# Fitting a minibinder to the helical face of a DinB superfamily protein

The surface this binder covers is mostly helical. It runs along the last helix of a DinB superfamily protein from Sphingobacteriaceae, taking in part of the first helix on one side and a short loop and strand on the other. The binder has 66 residues and three helices.

Target sequence: MNKIIEVIKACRSKWLSMLDQLTVDQLNAIPPGFNNNLAWQLGHVIVSQQILCYRLAGQKFVINEDLIDRYKNGSRPESYINKEEISLLKDSMLSTIDQLEMDLKNGLFVNYTPYTISTYAGFTLSNLNDALVFIVSHDALHYGCSISLKKLV

Starting binder: MSYSDGLSSSERAERFQEASQELLQAYQEGKLTSDEAAEEILEEFEELGGFANEDEAEEFIDEVLG

Predicted complex (target, then binder):
């Protein structure tokens, strides 16, 4: 459990470092042939972790709920994201995982609603540890997408 | 444009997702621990050139797994 959390933090730290020199305009850009942008990629993994770790465990989100509909699976950028929201997304990449680690230590995650991920051939999450292993894959997928997007902005 | 195996970024992402799926299944079947599955998922990410930037993917894997 703690090893996987360190892997997630390391991945997200490297991802943030990759984006460090990009402008707000670059983070908002939707290149030809794409339906989203670098800012959306950040929001998406943040929101996905909240749904899979908190909502499915019957717990309140630790982020503003307004972010869920904007970044959940199936969403896309609908407006320009200003510098303040960019900063919030960047900070939330690690602060949500720091909070997850504290909540695990405090025994917050007792129950879990089984959830089937259709885009992974019906892989079913039955507990928080399953969710964390899935998040390693999901974060890596979107980090790879972000590497590709970065080349075009 | 240094990656030369002929796969698009989209094709690499799809192959990664499929490989991850198999690794997640092996984890659920008890064939891999959670730590082992995480490591193998990241190794697959590196093998697919991090979806077209091999240097960044290799450095990332070394920092996470090294």
């Amino acid at each position: 459990m703690n090893k996987i959390i360190e892997v997630i933090k390391a991945c997200r730290s490297k991802w943030l470092s990759m984006l460090d020199q990009l402008t707000v305009d670059q983070l908002n850009a939707i290149p030809p042939g794409f339906n989203n942008n670098l800012a959306w990629q950040l929001g998406h993994v943040i929101v996905s972790q909240q749904i899979l770790c908190y909502r499915l465990a019957g717990q309140k989100f630790v982020i503003n709920e307004d972010l869920i509909d904007r970044y959940k699976n199936g969403s896309r950028p609908e407006s320009y994201i200003n510098k303040e929201e960019i900063s919030l997304l960047k900070d939330s990449m690690l602060s949500t995982i720091d909070q997850l680690e504290m909540d695990l230590k405090n025994g917050l995650f007792v129950n879990y609603t089984p959830y089937t991920i259709s885009t992974y051939a019906g892989f079913t999450l039955s507990n928080l540890n399953d969710a964390l292993v899935f998040i390693v894959s999901h974060d890596a997928l979107h980090y790879g997408c972000s590497i590709s997007l970065k080349k075009l902005v | 444009m240094s990656y030369s195996d002929g796969l698009s970024s989209s094709e690499r992402a799809e192959r990664f997702q499929e490989a991850s799926q198999e690794l997640l299944q092996a984890y659920q079947e008890g064939k891999l621990t959670s730590d082992e599955a995480a490591e193998e998922i990241l190794e697959e990410f590196e093998e697919l050139g991090g979806f077209a930037n091999e240097d960044e993917a290799e450095e990332f894997i070394d920092e996470v797994l090294g």

Every structure here is a model, and every effect on binding is calculated rather than measured in the lab.

At the start, binder helix 1 lies against target Y120, F123 and the last helix. Binder helix 2 reaches target I4, V136 and A140, the loop after it passes target K151, and helix 3 meets target V7, A10 and K14. Each round alters the incumbent, the best design so far, and is compared with it.

## The binder's loop and the start of helix 3

Round 1. What does N to E at position 53 do?

Result: Predicted binding is essentially unchanged, and the starting design stays. This loop residue rests on target I147 in either form, and the glutamate adds a salt bridge to target K151. Meanwhile binder E56 loses its bridge to target K150, so one charge pair may simply replace another.

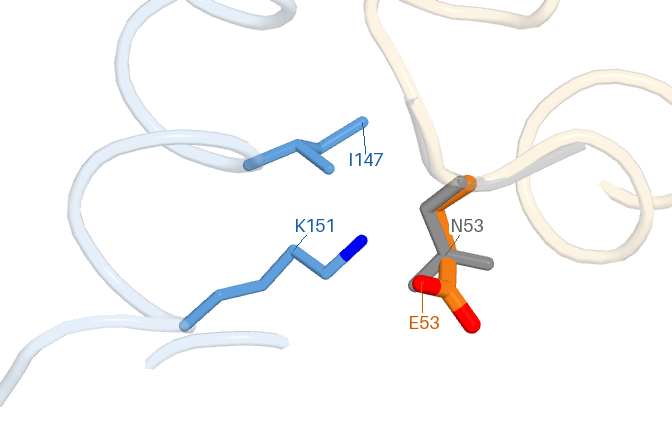
N to E at position 53 beside target I147 and K151, with the old side chain gray, the new one orange and target residues blue. These views use one predicted model apiece and draw its polar contacts as dashes; some don't hold up in repeat predictions, and the text doesn't count them.

Round 2. How about E to T at position 56, in helix 3?

Result: The change is predicted to be tolerated, with no gain, so it is not kept. The glutamate lies against target M18 and pairs with target K150, while the short, neutral threonine makes no lasting contact. Those interactions apparently contribute little.

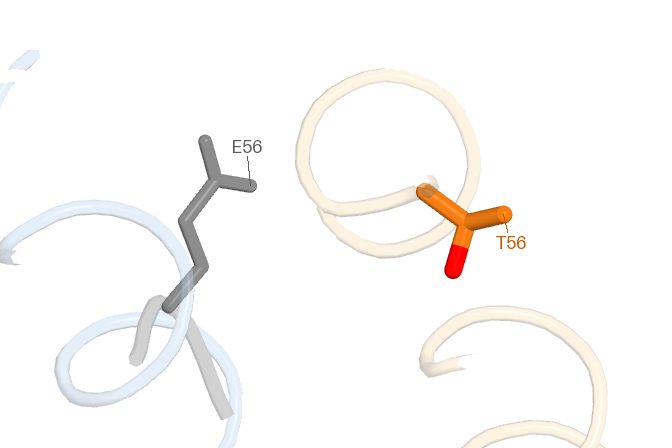
E to T at position 56, with the old binder laid onto the new pose and no target residue near enough to draw.

## Helix 2 and its neighbours

Round 3. What comes of S to A at position 34, A to V at position 38 and G to V at position 66?

Result: Predicted binding improves, and this design becomes the incumbent. In helix 2, A38 reaches only target V136, whereas the branched valine nestles among target I4, V7, V133 and V136. Position 34 goes from resting on target I4 to grazing it and target N129 and V133. Position 66, the binder's last residue, has no stable contact either way.

Filling a hydrophobic patch with V38 is the most plausible explanation, though the changes are not tested separately. The gain comes even as binder F16 loses touch with target S137 and binder Q17 loses its hydrogen bond to the target T119 backbone.

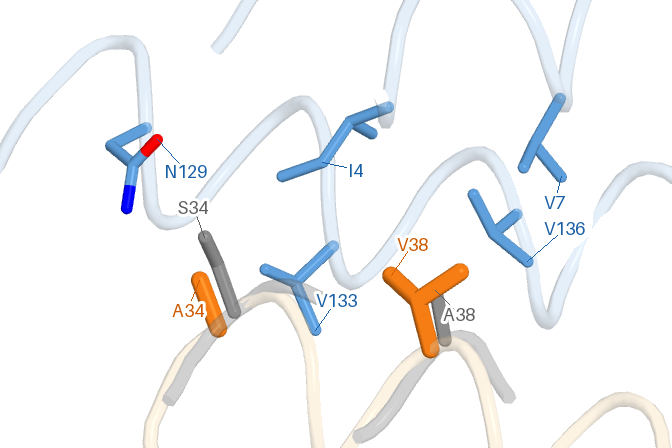
A to V at position 38 and S to A at position 34, with target I4, V7, N129, V133 and V136.

Round 4. What follows from Q to K at position 25, L to N at position 42 and E to Q at position 58?

Result: The design ranks worse and is set aside. L42 in helix 2 sits against target V136, but the polar asparagine only brushes it and target V7. Position 25 in helix 1 loses its faint contact with target A121, G122 and F123, and Q58 in helix 3 just reaches target G33 and F34. The binder also shifts on the target. Lost hydrophobic packing at 42 is a reasonable suspect, but any of the three could contribute.

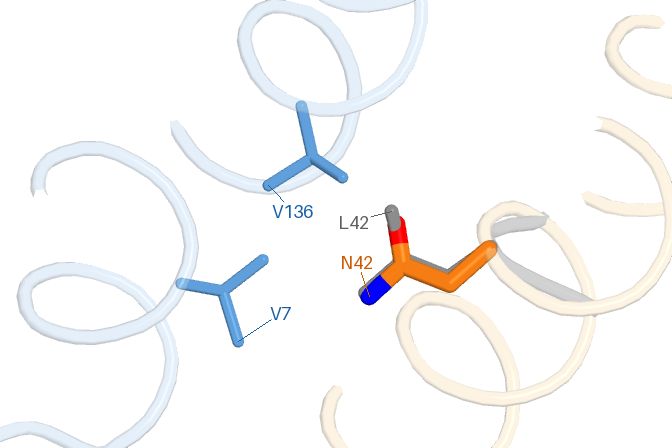
L to N at position 42, with target V7 and V136.

## The ends of the binder's helices

Round 5. Does Q to D at position 28 make a difference?

Result: The modelled interaction is about as strong as before, and the incumbent stands. Both residues, at the end of helix 1, lean on target F123, but the shorter aspartate loses the hydrogen bond to the target T124 backbone. Binder Q21 and N53 pick up contacts with target A121 and I147, respectively. Either that bond matters little or the new packing compensates.

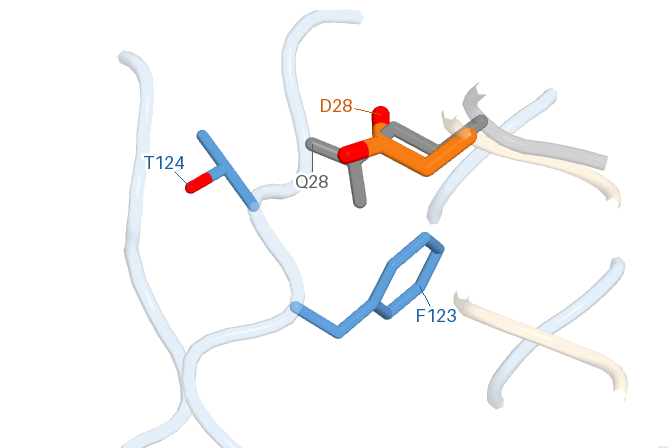
Q to D at position 28, with target F123 and T124.

Round 6. What happens with Y to E at position 27, F to I at position 60 and V to I at position 66?

Result: Predicted binding is greatly reduced, so none is kept. Y27 in helix 1 lays its ring against target F123, D130 and V133 and hydrogen bonds to target N129 and D130. Glutamate retains the bond to N129 but loses the packing and brings a negative charge close to D130. Positions 60 and 66 hold no consistent contact on either side of this comparison. That points to position 27, without isolating it.

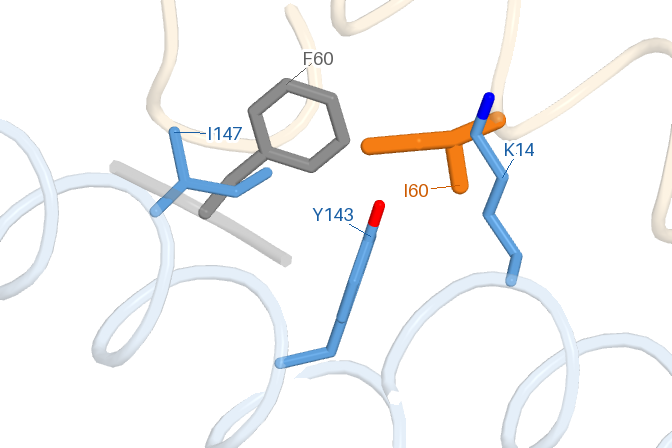
F to I at position 60, with the old binder laid onto the new pose and target K14, Y143 and I147 drawn.

Round 7. What is the effect of L to Y at position 48?

Result: The change is predicted to be advantageous and joins the incumbent. Neither residue, at the end of helix 2, is in steady contact with the target. Nearby, binder F51 moves from target L141 and G144 to target I147. The tyrosine may influence how the loop sits, but the contacts do not explain the improvement.

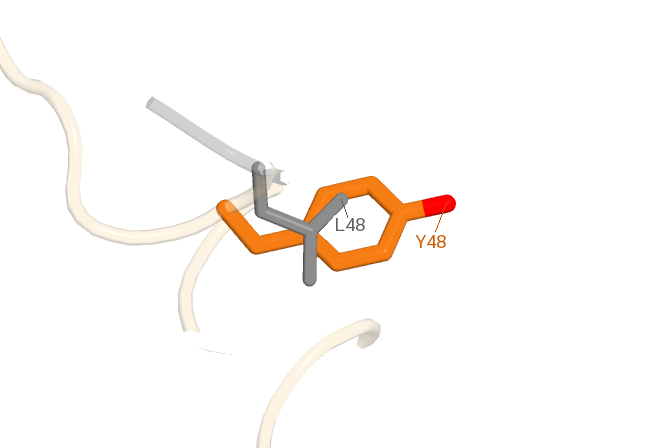
L to Y at position 48, with no target residue close enough to be drawn.

Round 8. And V to R at position 64?

Result: By the model, this design is less likely to bind, and V64 stays. The valine in helix 3 fits against target V7 and A10, a small nonpolar surface that seems ill suited to a long, charged side chain. With arginine the binder repositions, and residue 64 merely skims target N73 and T119. Binder E59 also loses its salt bridge to target K14.

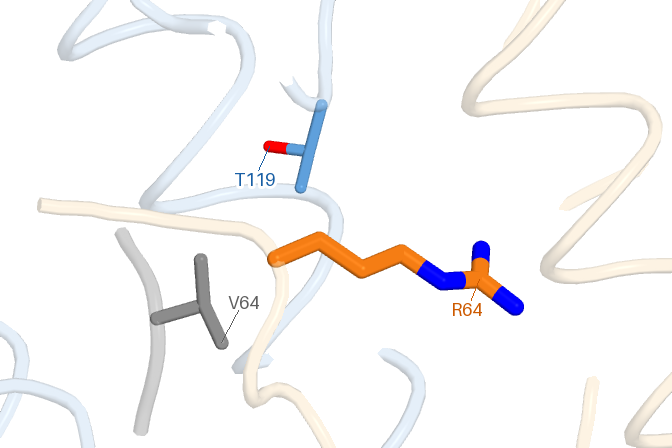
V to R at position 64, with the old binder laid onto the new pose and target T119 drawn.

## Along the target's last helix

Round 9. How does the binder respond to S to F at position 20, L to R at position 24 and E to R at position 59?

Result: It ranks far worse, and the incumbent remains. The model cannot place this variant reliably, so only the old contacts can guide us. In helix 1, S20 hydrogen bonds to target S137, and L24 sits among target Y120, F123, V133 and F134. In helix 3, E59 pairs with target K14. A bulky ring could crowd the first site, a charge could disrupt the hydrophobic second, and arginine could repel the lysine at the third. Their shares cannot be separated.

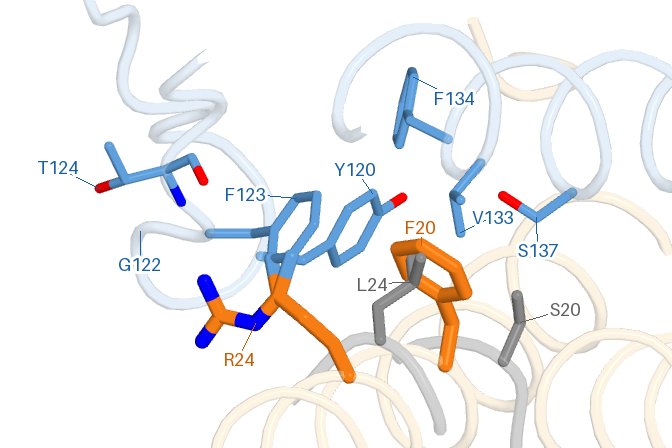
L to R at position 24 and S to F at position 20, with target Y120, G122, F123, T124, V133, F134 and S137.

Round 10. What about I to R at position 41, L to S at position 42 and G to D at position 50?

Result: The modelled interaction gets much weaker, and all three are dropped. R41 keeps the isoleucine's contact with target S137 and adds target V136, putting a charge by a nonpolar patch. S42 leaves V136 for target V7. In the loop, D50 touches target I147 and swaps glycine's backbone hydrogen bond to target K151 for a salt bridge.

The binder shifts, and its S9 and S20 lose their hydrogen bonds to target S148 and S137. The new charge pair seems unable to offset the wider disturbance.

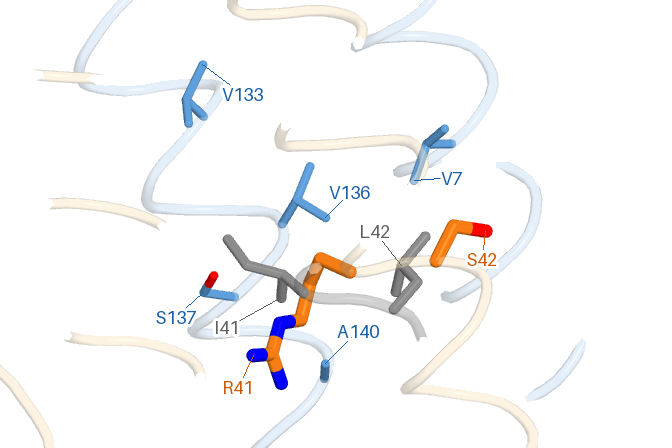
I to R at position 41 and L to S at position 42, with target V7, V133, V136, S137 and A140.

Round 11. What does F to Q at position 16 bring?

Result: This single change is predicted to be very damaging and is not kept. The phenylalanine in helix 1 covers target A140 and L141. Glutamine still touches L141 and hydrogen bonds to the A140 backbone, but a polar amide is probably a poor substitute for a broad hydrophobic ring here.

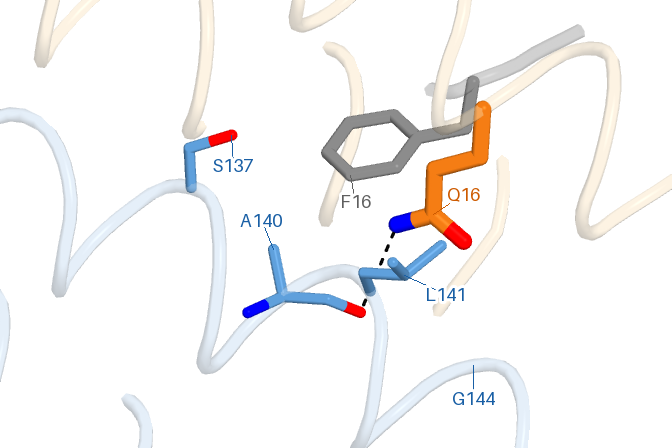
F to Q at position 16, with target S137, A140, L141 and G144.

Round 12. How does S to L at position 9 fare?

Result: Predicted binding is reduced, so the serine stays. Early in helix 1, it hydrogen bonds to target S148. Leucine gives up that bond and presses against target F34, C145 and S148. Although it touches more of the target, this spot appears to prefer the small polar partner.

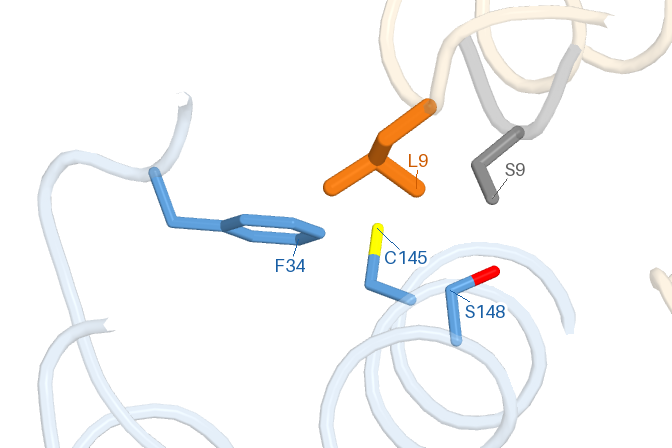
S to L at position 9, with target F34, C145 and S148.

Round 13. What if the only change is L to A at position 42?

Result: The variant ranks worse, and L42 is retained. Alanine is too short to keep the leucine's contact with target V136. This isolates a position previously changed only alongside others. Together with the asparagine and serine variants, it suggests that the site needs a nonpolar side chain with enough reach.

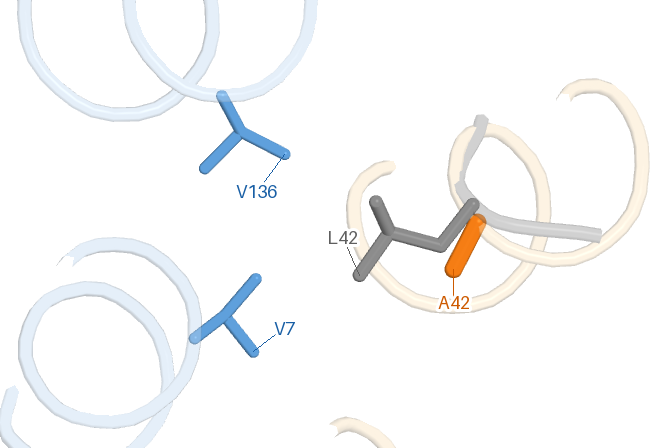
L to A at position 42, with target V7 and V136.

Round 14. Where does G to Y at position 50 lead?

Result: The modelled interaction weakens, leaving the incumbent in place. Tyrosine lies against target G144 and I147, but the backbone hydrogen bond to target K151 disappears, as it does with aspartate. Glycine can adopt backbone angles that other residues resist, which may let this loop make the bond.

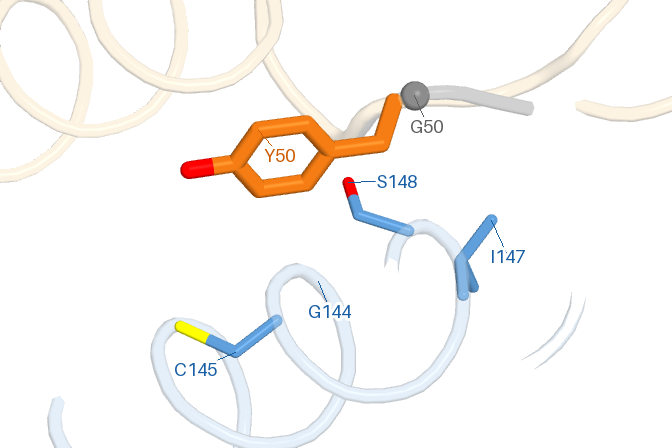
G to Y at position 50, with target G144, C145, I147 and S148.

Round 15. What is the outcome of F to W at position 16?

Result: The binder is less likely to bind, by the model, and F16 stays. Tryptophan preserves the packing on target A140 and L141 and adds a hydrogen bond to the target S137 backbone, while binder Q21 loses its bond to the target T119 backbone. The penalty is smaller than with glutamine, suggesting that a ring suits the site but the larger one fits less well.

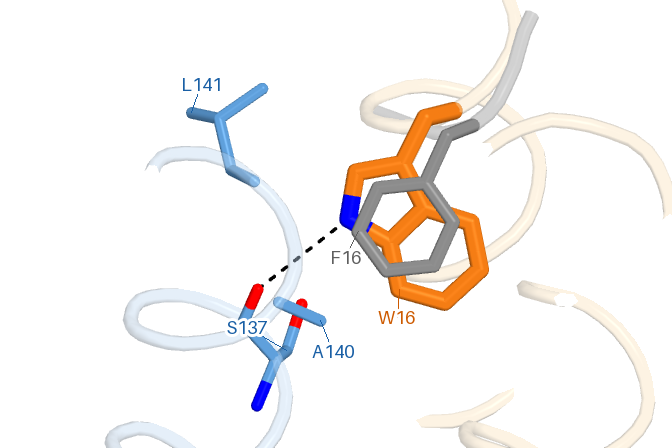
F to W at position 16, with target S137, A140 and L141.

Round 16. What comes of A to F at position 13, F to N at position 16 and E to N at position 63?

Result: Predicted binding falls sharply, and the changes are discarded. F13 in helix 1 rests on target L141, which alanine only grazes. N16, however, leaves target A140 and scarcely reaches L141. In helix 3, N63 loses the glutamate's packing and salt bridge with target K14. Given the glutamine result, losing F16 probably accounts for part of the drop, and a ring one turn away does not rescue this combination.

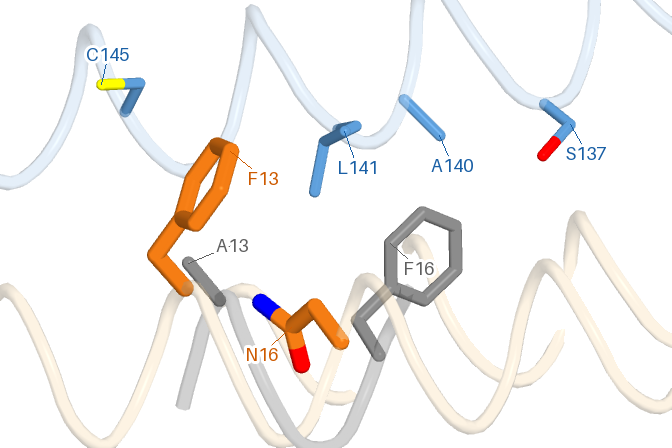
F to N at position 16 and A to F at position 13, with target S137, A140, L141 and C145.

## The assembled interface

The best design is the one from round 7. It carries S to A at position 34, A to V at position 38, L to Y at position 48 and G to V at position 66. It ranks better than the start, and its interface is predicted with confidence.

Final binder: MSYSDGLSSSERAERFQEASQELLQAYQEGKLTADEAVEEILEEFEEYGGFANEDEAEEFIDEVLV

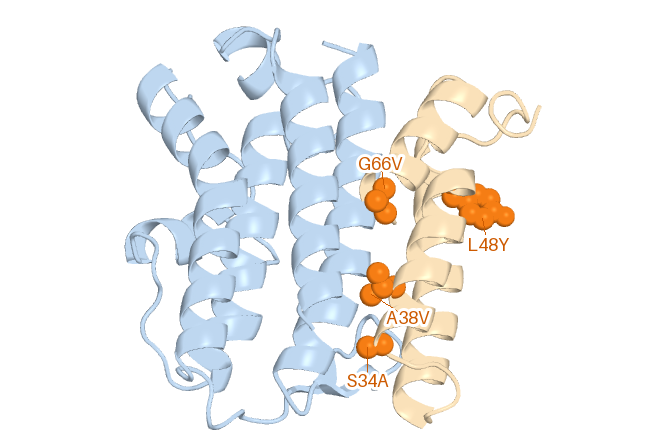
The whole final complex, with the target pale blue, the binder pale orange and the side chains that differ from the start as orange spheres.

## What this target wants from a binder

The predictions favor well-sized hydrophobic side chains along the target's helices. Single changes support binder F16 over target A140 and L141, L42 against target V136, and V64 against target V7 and A10. They also favor a small hydrogen-bonding serine at 9, glycine at 50 and, for unclear reasons, tyrosine at 48.

Grouped changes give less certain support to binder V38 in the patch around target I4 and V133, L24 by target Y120 and F123, Y27 by target D130, and S20 and I41 by target S137. Acidic residues at 59 and 63 complement target K14. Binder F45 and F60 pack around target Y143 in the final model, but neither is tested alone. Positions 28, 53 and 56 tolerate the substitutions tried.

The models argue against polar or charged residues at the hydrophobic sites, an acid beside target D130, a shortened side chain at 42, and extra bulk at 9, 16 or 50. On this surface, a new hydrogen bond or salt bridge is not predicted to make up for lost packing.